# Shaping a nanobody against the ribonuclease P protein of Taylorella

The starting design is a 115-residue nanobody that rests its three binding loops (CDR1, CDR2 and CDR3) and part of its framework against a helix and nearby loops of the Taylorella ribonuclease P protein component. Nothing here has been measured: the structures and the effects on binding all come from computation.

Target sequence: MLSNEESSFSKRVRLLNPSEFDQVFKKRMIKRGVFLTLHYSKNDFDYPRLGLVIAKKFFKKAVQRNAIKRILREEFRVRKLQLSSNDYVFRAHKALPPMTLTELKRITKTDVLDLFNRIERNDK

Starting nanobody: QVQLVESGGGLVQAGGSLRLSCAASGFTFPIHLEAWYRQAPGKEREWVAAIIVSDGSTKYADSVKGRFTISRDNAKNTVYLQMNSLKPEDTAVYYCYVISRGSYWGQGTQVTVSA

Predicted starting complex, target first:
């Protein structure tokens, strides 16, 4: 039955508990973008994993936080085969000026693409 | 090379007006949003006004609504802040802020409003 195996695979690529997040943060491998910070560290798996920290204090509306998270998950999903076997954590580090949801999505996509590219270049 | 050049600051009496300008150059990616922030002595930098480039919509902090107007000249890649009915509490360094591929800050221009 494929549904159980597919569900387990989905959970395999997610950071779920606080200790997993703390291990990534401790490595201090960080790239800072417009409003997202990308933390990363080598993991012991043969695949990348994703964690998200989009705090309510920076984005008070749930529709905003969910839009940001959805874009981050999608950009991770489409890059998964090219990403190194790291744990990746995207963390919001500031609020943005008020804007439409459409523009927030555009800025988020630009920010996440830039952050992934800078990690691959090892210095930005 | 990205450059933000601010101008228009100065000393003005309460009730007066100033117009700040921020000329943006060297951007190779679309500018998404332009904004003004300000920082008074001993305080944190605070947001004042923003303009979304794609549709021209504007937003203002409550403390400046009705007195300040943000606008943009698309041909010159220049954003303006028209400040009317200035008050002593508007005294601050005003910073131009641009979101494009990254975040960019100007060097700031001093606005001083005397009683």
């Amino acid at each position: 039955m494929l549904s159980n195996e597919e569900s387990s695979f989905s959970k395999r690529v997610r950071l779920l508990n606080p200790s997993e997040f703390d291990q990534v943060f401790k490595k201090r491998m960080i790239k800072r973008g417009v409003f997202l910070t990308l933390h990363y560290s080598k993991n012991d798996f043969d695949y990348p994993r994703l964690g998200l920290v989009i705090a309510k204090k920076f984005f008070k509306k749930a529709v905003q936080r969910n839009a940001i998270k959805r874009i981050l998950r999608e950009e991770f999903r489409v890059r998964k085969l090219q990403l190194s076997s790291n744990d990746y954590v995207f963390r919001a580090h500031k609020a943005l000026p008020p804007m439409t949801l459409t523009e927030l999505k555009r800025i988020t996509k630009t920010d996440v693409l830039d952050l992934f590219n800078r990690i691959e270049r090892n210095d930005k | 090379q990205v450059q933000l050049v601010e101008s228009g600051g100065g000393l003005v009496q309460a009730g007066g007006s100033l117009r700040l300008s921020c000329a943006a150059s060297g951007f190779t990616f679309p500018i998404h949003l332009e904004a003004w922030y300000r920082q008074a002595p001993g305080k944190e930098r605070e947001w004042v006004a923003a303009i979304i480039v794609s549709d021209g919509s504007t937003k203002y902090a409550d403390s400046v609504k009705g007195r300040f107007t943000i606008s943009r000249d698309n041909a010159k890649n220049t954003v303006y802040l028209q400040m009317n009915s200035l008050k002593p509490e508007d005294t601050a360094v005003y910073y131009c802020y641009v979101i494009s591929r990254g975040s960019y800050w100007g060097q700031g221009t001093q606005v001083t409003v005397s009683a």

Residues are numbered sequentially along each chain, without an antibody numbering scheme. The binder's Leu33, Tyr37, Trp47, Ile52 and Lys59 gather around the target loop from Pro97 to Met99. Its His32 and Ser54 hydrogen bond to Glu103 on the target helix, and its Arg101 forms a salt bridge with Asp114 farther along. Binder Ile99 lies against target Val34 and Ile107, while binder Tyr97 hydrogen bonds to target Lys94.

Each mutant is built from and compared with the template, the best design so far, which at first is the starting nanobody.

## CDR3 and CDR1

What does I99V do to the binder isoleucine that lies against target Val34 and Ile107?

The mutant is predicted to bind much more weakly and cannot be placed reliably on the target. Valine is only one carbon smaller, which suggests that this hydrophobic contact needs the full reach of isoleucine.

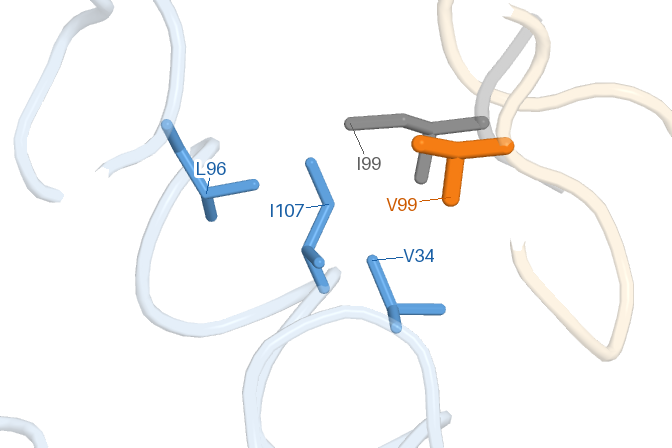
I99V, with the old side chain in gray, the new one in orange, and target Val34, Leu96 and Ile107 in blue. Throughout, dashed lines are the polar contacts of just the one model drawn; only those that persist from model to model count as bonds in the text.

How does E34S fare, at a CDR1 glutamate with no steady target contact?

It comes out behind in the prediction, and its position on the target is uncertain. The contacts do not explain the loss, though the glutamate may support the binder's own structure.

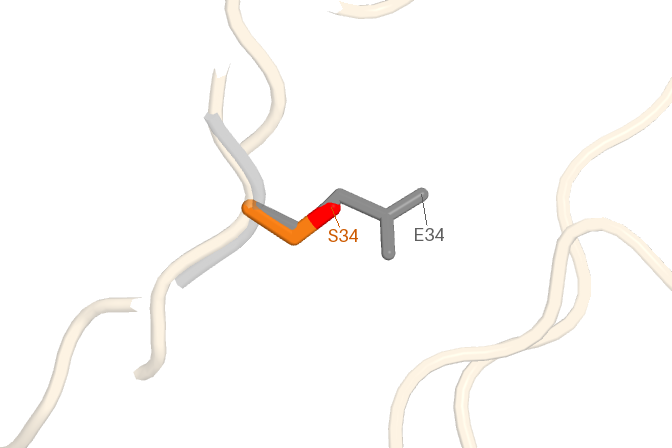
E34S, with no target residue close enough to draw.

What happens when I99M offers methionine to target Val34 and Ile107 in place of isoleucine?

The change is expected to reduce affinity sharply, and no dependable pose emerges. Methionine is hydrophobic too, but flexible and unbranched, so shape probably matters here as well as greasiness.

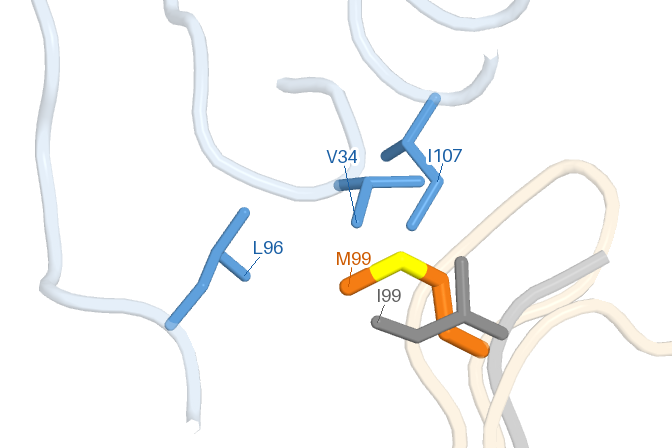
I99M with target Val34, Leu96 and Ile107.

What about H32K, where the CDR1 histidine hydrogen bonds to target Glu103 and leans on Arg106 and Ile107?

This mutant falls far behind in the prediction, with no convincing placement. Lysine could in principle pair with the glutamate, but it gives up the compact ring and may be repelled by the target's arginine.

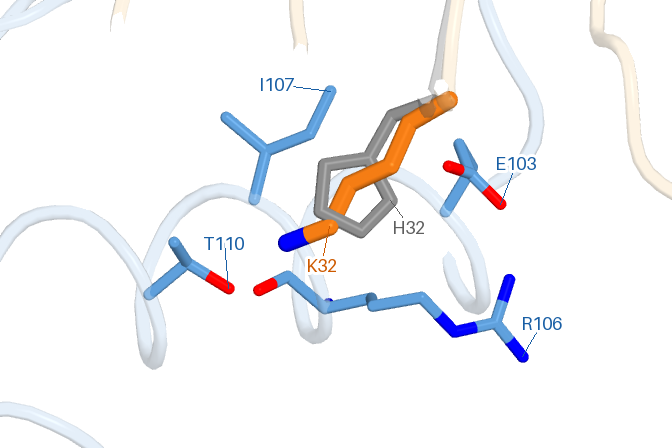
H32K laid onto the template's pose, with target Glu103, Arg106, Ile107 and Thr110.

Binder Ser103 in CDR3 only grazes target Val34 and Lys94, so what follows from S103V?

It is predicted to be very harmful, leaving the arrangement of the complex in doubt. A plausible reason is that a nonpolar branch suits the charged end of the target's lysine less well than serine's oxygen does.

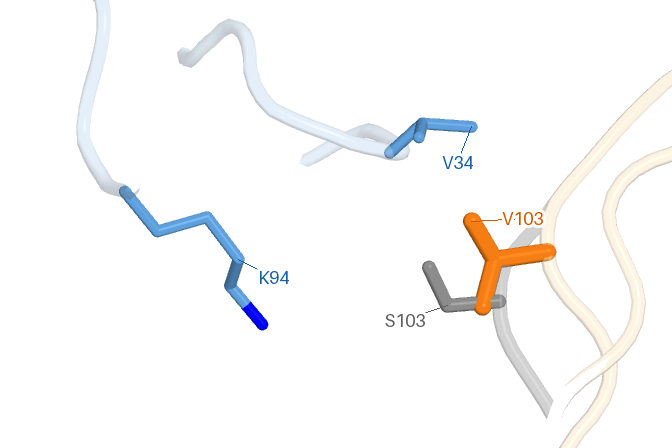
S103V with target Val34 and Lys94.

What is the effect of Y97W on the CDR3 tyrosine that hydrogen bonds to target Lys94?

Much weaker binding is predicted, and the nanobody finds no clear seat. Tryptophan is bulkier and has no hydroxyl to accept a hydrogen bond from lysine, and either difference could be responsible.

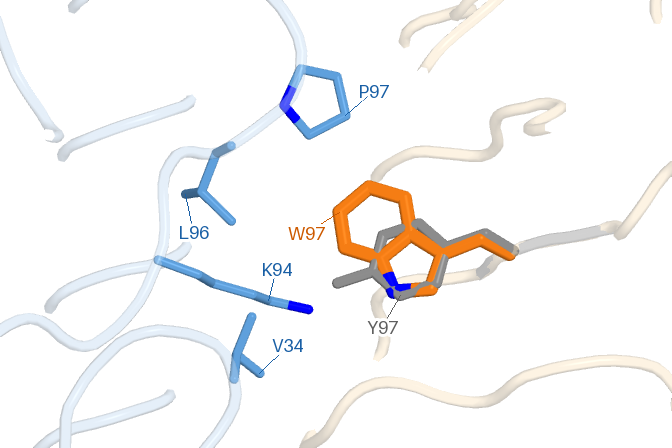
Y97W laid onto the template's pose, with target Val34, Lys94, Leu96 and Pro97.

## The loops around target Glu103 and Lys94

How does S54H/S103R fare, replacing a CDR2 serine bonded to target Glu103 and the CDR3 serine near target Val34 and Lys94?

The pair comes out far behind in the prediction and yields no trustworthy pose. Arginine may repel the target's lysine, and histidine may crowd its glutamate, but the two effects cannot be separated.

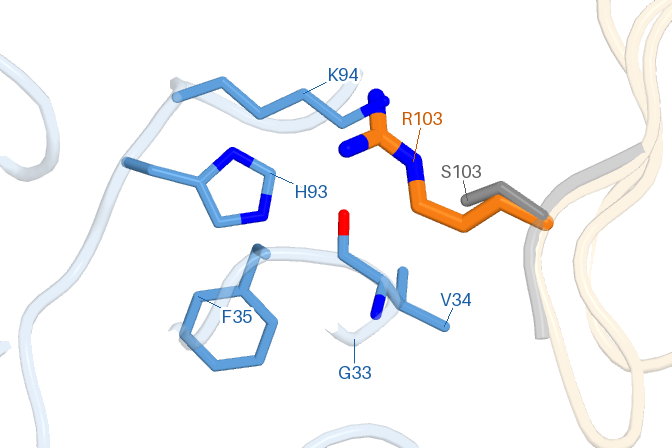
S103R laid onto the template's pose, with target Gly33, Val34, Phe35, His93 and Lys94.

What does L33I/S54D do, given that binder Leu33 rests on target Pro97 and Met99 and binder Ser54 bonds to target Glu103?

Together the changes are expected to reduce affinity greatly, and the binding geometry is unresolved. Aspartate would put a negative charge beside a glutamate, while isoleucine branches closer to the backbone than leucine and may fit the loop poorly. Either could be to blame.

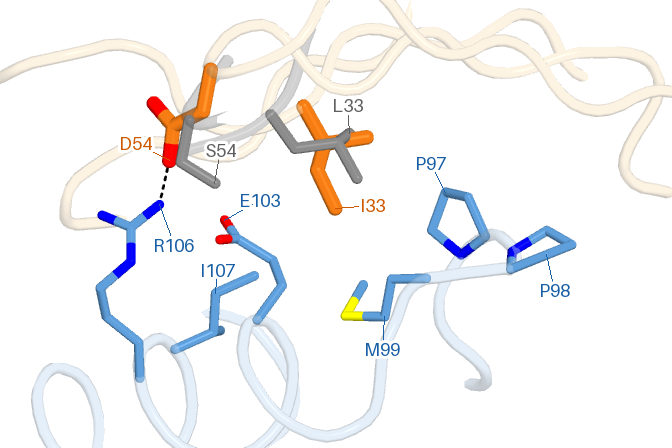
L33I/S54D with target Pro97, Pro98, Met99, Glu103, Arg106 and Ile107.

What if H32W enlarges the binder ring that meets target Glu103, Arg106 and Ile107?

The mutant is predicted to bind far more weakly, without a reliable pose. Since lysine also fares badly here, this spot on the helix seems to suit histidine's combination of modest size and hydrogen bonding.

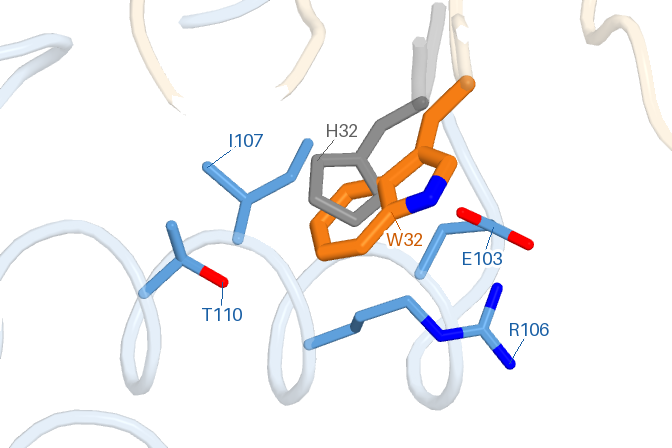
H32W with target Glu103, Arg106, Ile107 and Thr110.

How does D55N affect a CDR2 aspartate that just brushes target Thr100?

The change is predicted to be harmless but no improvement, so it is not kept. The asparagine has no steady partner, binder His32 loses its hydrogen bond to target Glu103, and binder Leu33 leaves target Met99. Those contacts appear dispensable in this setting.

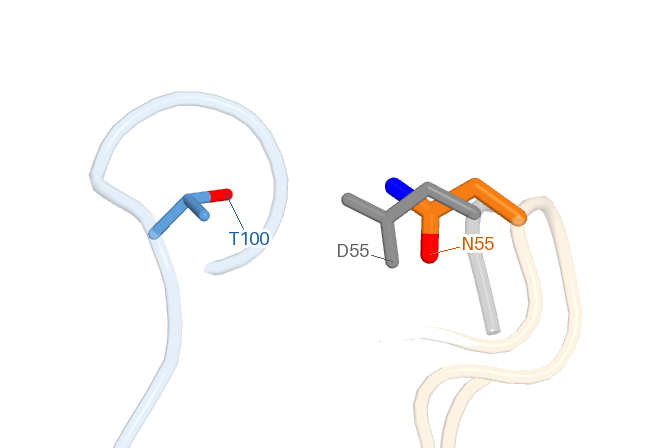
D55N with target Thr100.

What comes of V53R, at a CDR2 valine that makes no lasting contact with the target?

This mutant comes out ahead in the prediction and becomes the template. The arginine makes no lasting contact either, so the interface offers no direct explanation. An effect on the loop's shape or the binder's overall charge is possible.

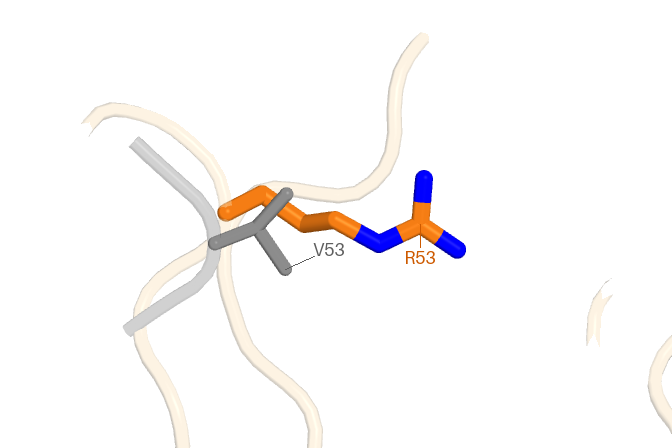
V53R, with no target residue near enough to show.

What does S103D do at the binder serine that lightly touches target Val34 and Lys94?

It is expected to enhance affinity greatly, and it joins V53R in the template. The aspartate packs against target Val34 and forms a salt bridge with Lys94. Charge pairing is the likely reason, and it fits the poor predictions for valine here and for the pair containing arginine.

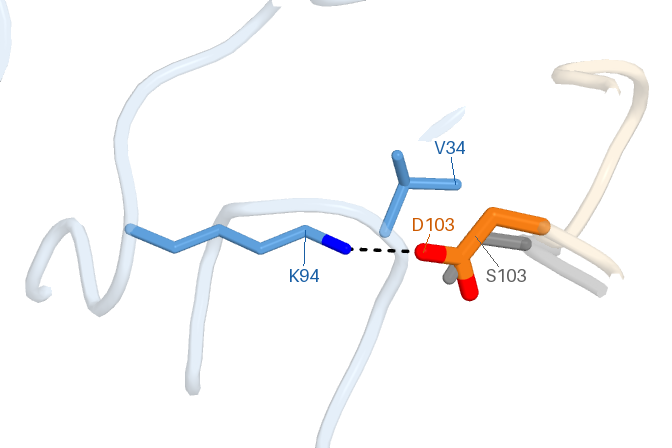
S103D with target Val34 and Lys94.

## CDR3 and the helix near target Thr110

What happens with Y97M, now that binder Tyr97 both bonds to target Lys94 and rests on Pro97?

The change is predicted to be very harmful. Methionine only skims the proline and makes no bond to the lysine. Binder Leu33 also loses target Pro97 and Met99, and binder Arg101 loses target Thr110, suggesting that the tyrosine helps seat the wider interface.

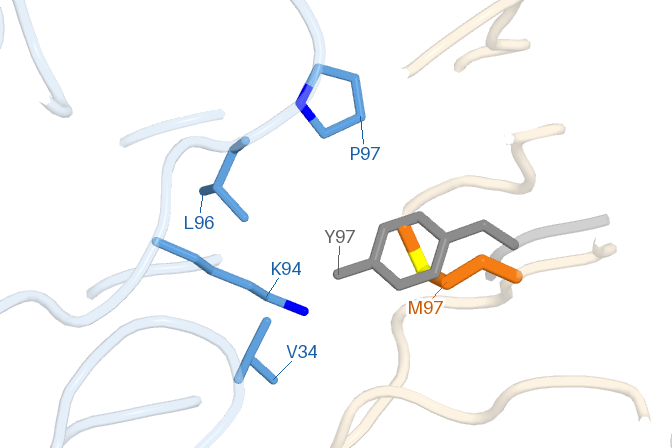
Y97M with target Val34, Lys94, Leu96 and Pro97.

How does G102D fare, at a CDR3 glycine in slight contact with target Val34?

It comes out level in the prediction, and the template keeps glycine. The new aspartate sits near target Asp114, a like charge. That cost may be offset as binder Arg101 gains a salt bridge to Asp114, which the template now lacks, and binder His32 and Lys59 settle against target Glu103 and Met99 respectively.

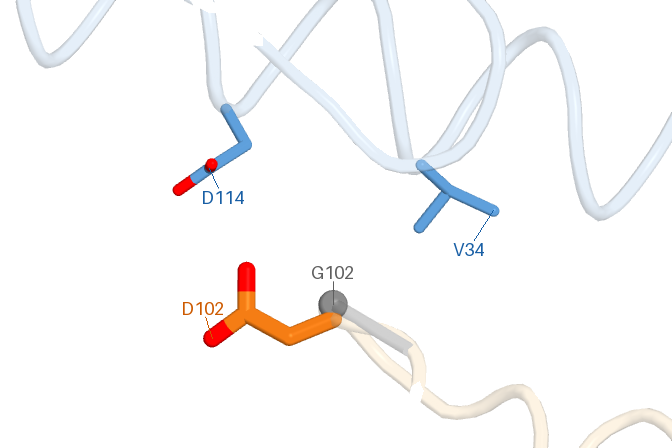
G102D with target Val34 and Asp114.

What does I99T do to the binder's contact with target Val34 and Ile107?

Predicted binding is much weaker, and no pose can be trusted. Threonine is branched like isoleucine but shorter and polar. Taken with valine and methionine, it points to a hydrophobic site closely matched to isoleucine's length and shape.

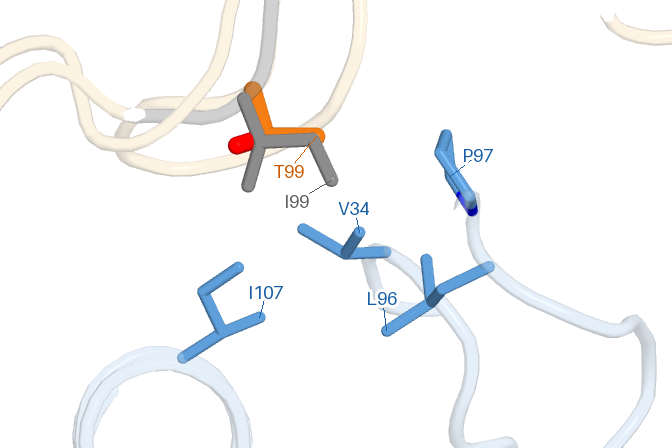
I99T with target Val34, Leu96, Pro97 and Ile107.

And S100E, where the CDR3 serine scarcely reaches target Thr110?

This change is expected to reduce affinity. Glutamate touches the threonine just as lightly, so the contacts leave the loss unexplained. Adding negative charge to CDR3 is evidently not favored everywhere.

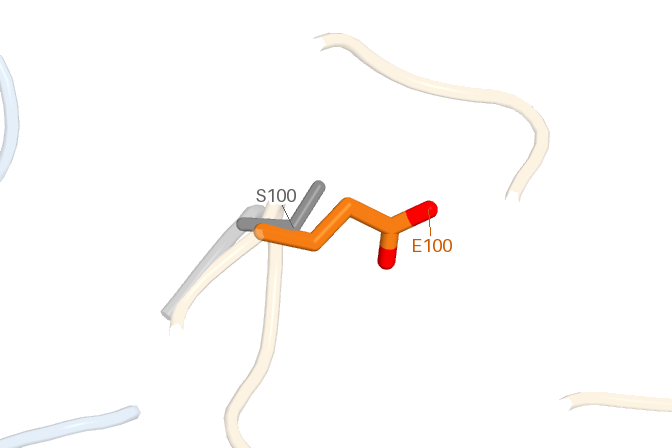
S100E, with no target residue close enough to draw.

What follows when F29Q replaces the CDR1 phenylalanine lying on target Thr110?

Predicted affinity is about the same, and the template stays as it is. Glutamine makes no steady contact, while binder Arg101 gains its salt bridge to target Asp114. Either the ring contributes little or the bridge compensates for it.

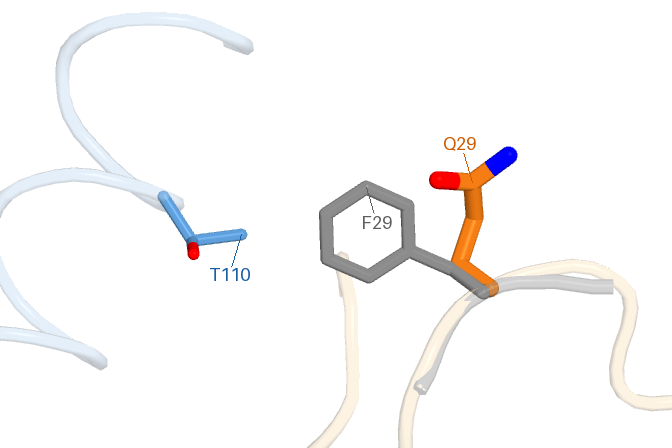
F29Q with target Thr110.

## The target loop around Pro97 and Pro98

How does K59V/Y97E fare, with binder Lys59 resting on target Pro98 and binder Tyr97 engaging target Lys94 and Pro97?

The mutant lands far behind in the prediction. The glutamate forms a salt bridge with target Lys94, but the valine hardly reaches Pro98. Binder Ala50 and Arg101 gain contacts, while Phe29, His32 and Leu33 lose some. The changes cannot be judged separately, though the other replacements of Tyr97 suggest that losing the tyrosine is costly.

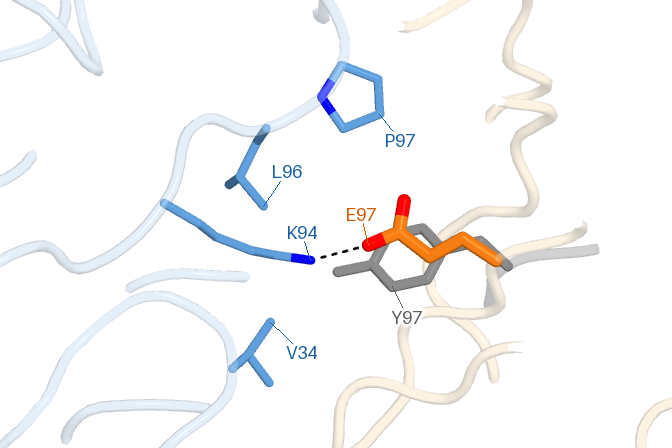
Y97E with target Val34, Lys94, Leu96 and Pro97.

What does L33Y/I52L do, where binder Leu33 touches target Pro97 and Met99 and binder Ile52 touches target Met99 and Glu103?

The pair is predicted to bind more tightly and is carried forward. The tyrosine spans target Pro97, Pro98 and Met99 and hydrogen bonds to the Pro98 backbone, while the leucine keeps isoleucine's partners and adds target Thr100. Binder Ser54 gains contact with target Thr102 and a backbone hydrogen bond to Glu103, and binder Lys59 reaches target Met99.

In exchange, binder His32 and Ser54 lose hydrogen bonds to target Glu103 and Arg106 respectively, and binder Tyr37 leaves target Pro97. Aromatic rings pack well against proline, so fuller coverage of the loop is a likely reason for the gain, but neither change can be credited alone.

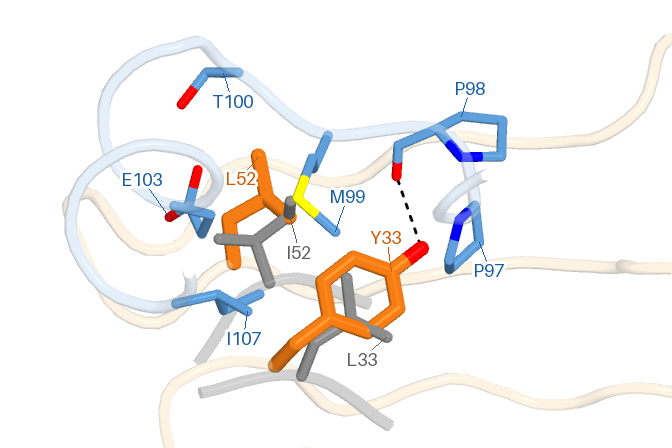
L33Y/I52L with target Pro97, Pro98, Met99, Thr100, Glu103 and Ile107.

## The interface as a whole

The best design carries L33Y/I52L/V53R/S103D. It comes out far ahead of the starting nanobody in the prediction, and its interface is modelled with confidence.

Final nanobody: QVQLVESGGGLVQAGGSLRLSCAASGFTFPIHYEAWYRQAPGKEREWVAAILRSDGSTKYADSVKGRFTISRDNAKNTVYLQMNSLKPEDTAVYYCYVISRGDYWGQGTQVTVSA

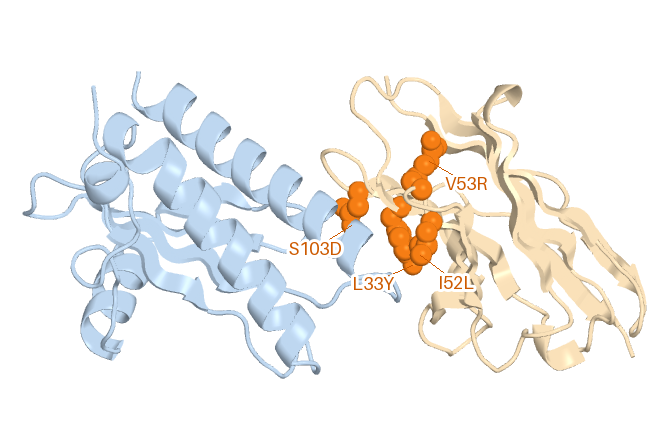
The final complex, with the target in pale blue, the binder in pale orange and the side chains changed from the start as orange spheres.

The predictions favor a binder that combines close hydrophobic fit with a well-placed charge. In CDR3, that means isoleucine at 99 against target Val34 and Ile107, and aspartate at 103 facing target Lys94. Binder Tyr97 is also worth keeping: it is not among the final design's steady contacts, yet every mutant that replaces it is predicted to bind far more weakly.

Along the target helix, the predictions favor the binder's compact His32, which ends up against target Arg106 and Ile107 with a hydrogen bond to Thr110. A small hydrogen-bonding serine at binder position 54 appears to suit target Glu103, although its replacements come only in pairs. Over the target's proline loop, binder Tyr33 and Leu52 are favored together, alongside Trp47 and Lys59. Binder Arg53 is predicted to be helpful without an evident partner, and positions 29, 55 and 102 each tolerate the one alternative tried.

The predictions argue against shorter, unbranched or polar side chains at binder position 99, lysine or tryptophan at 32, and valine or probably a positive charge at 103. They also disfavor serine at binder position 34 and glutamate at 100, so a residue with little target contact is not necessarily free to change.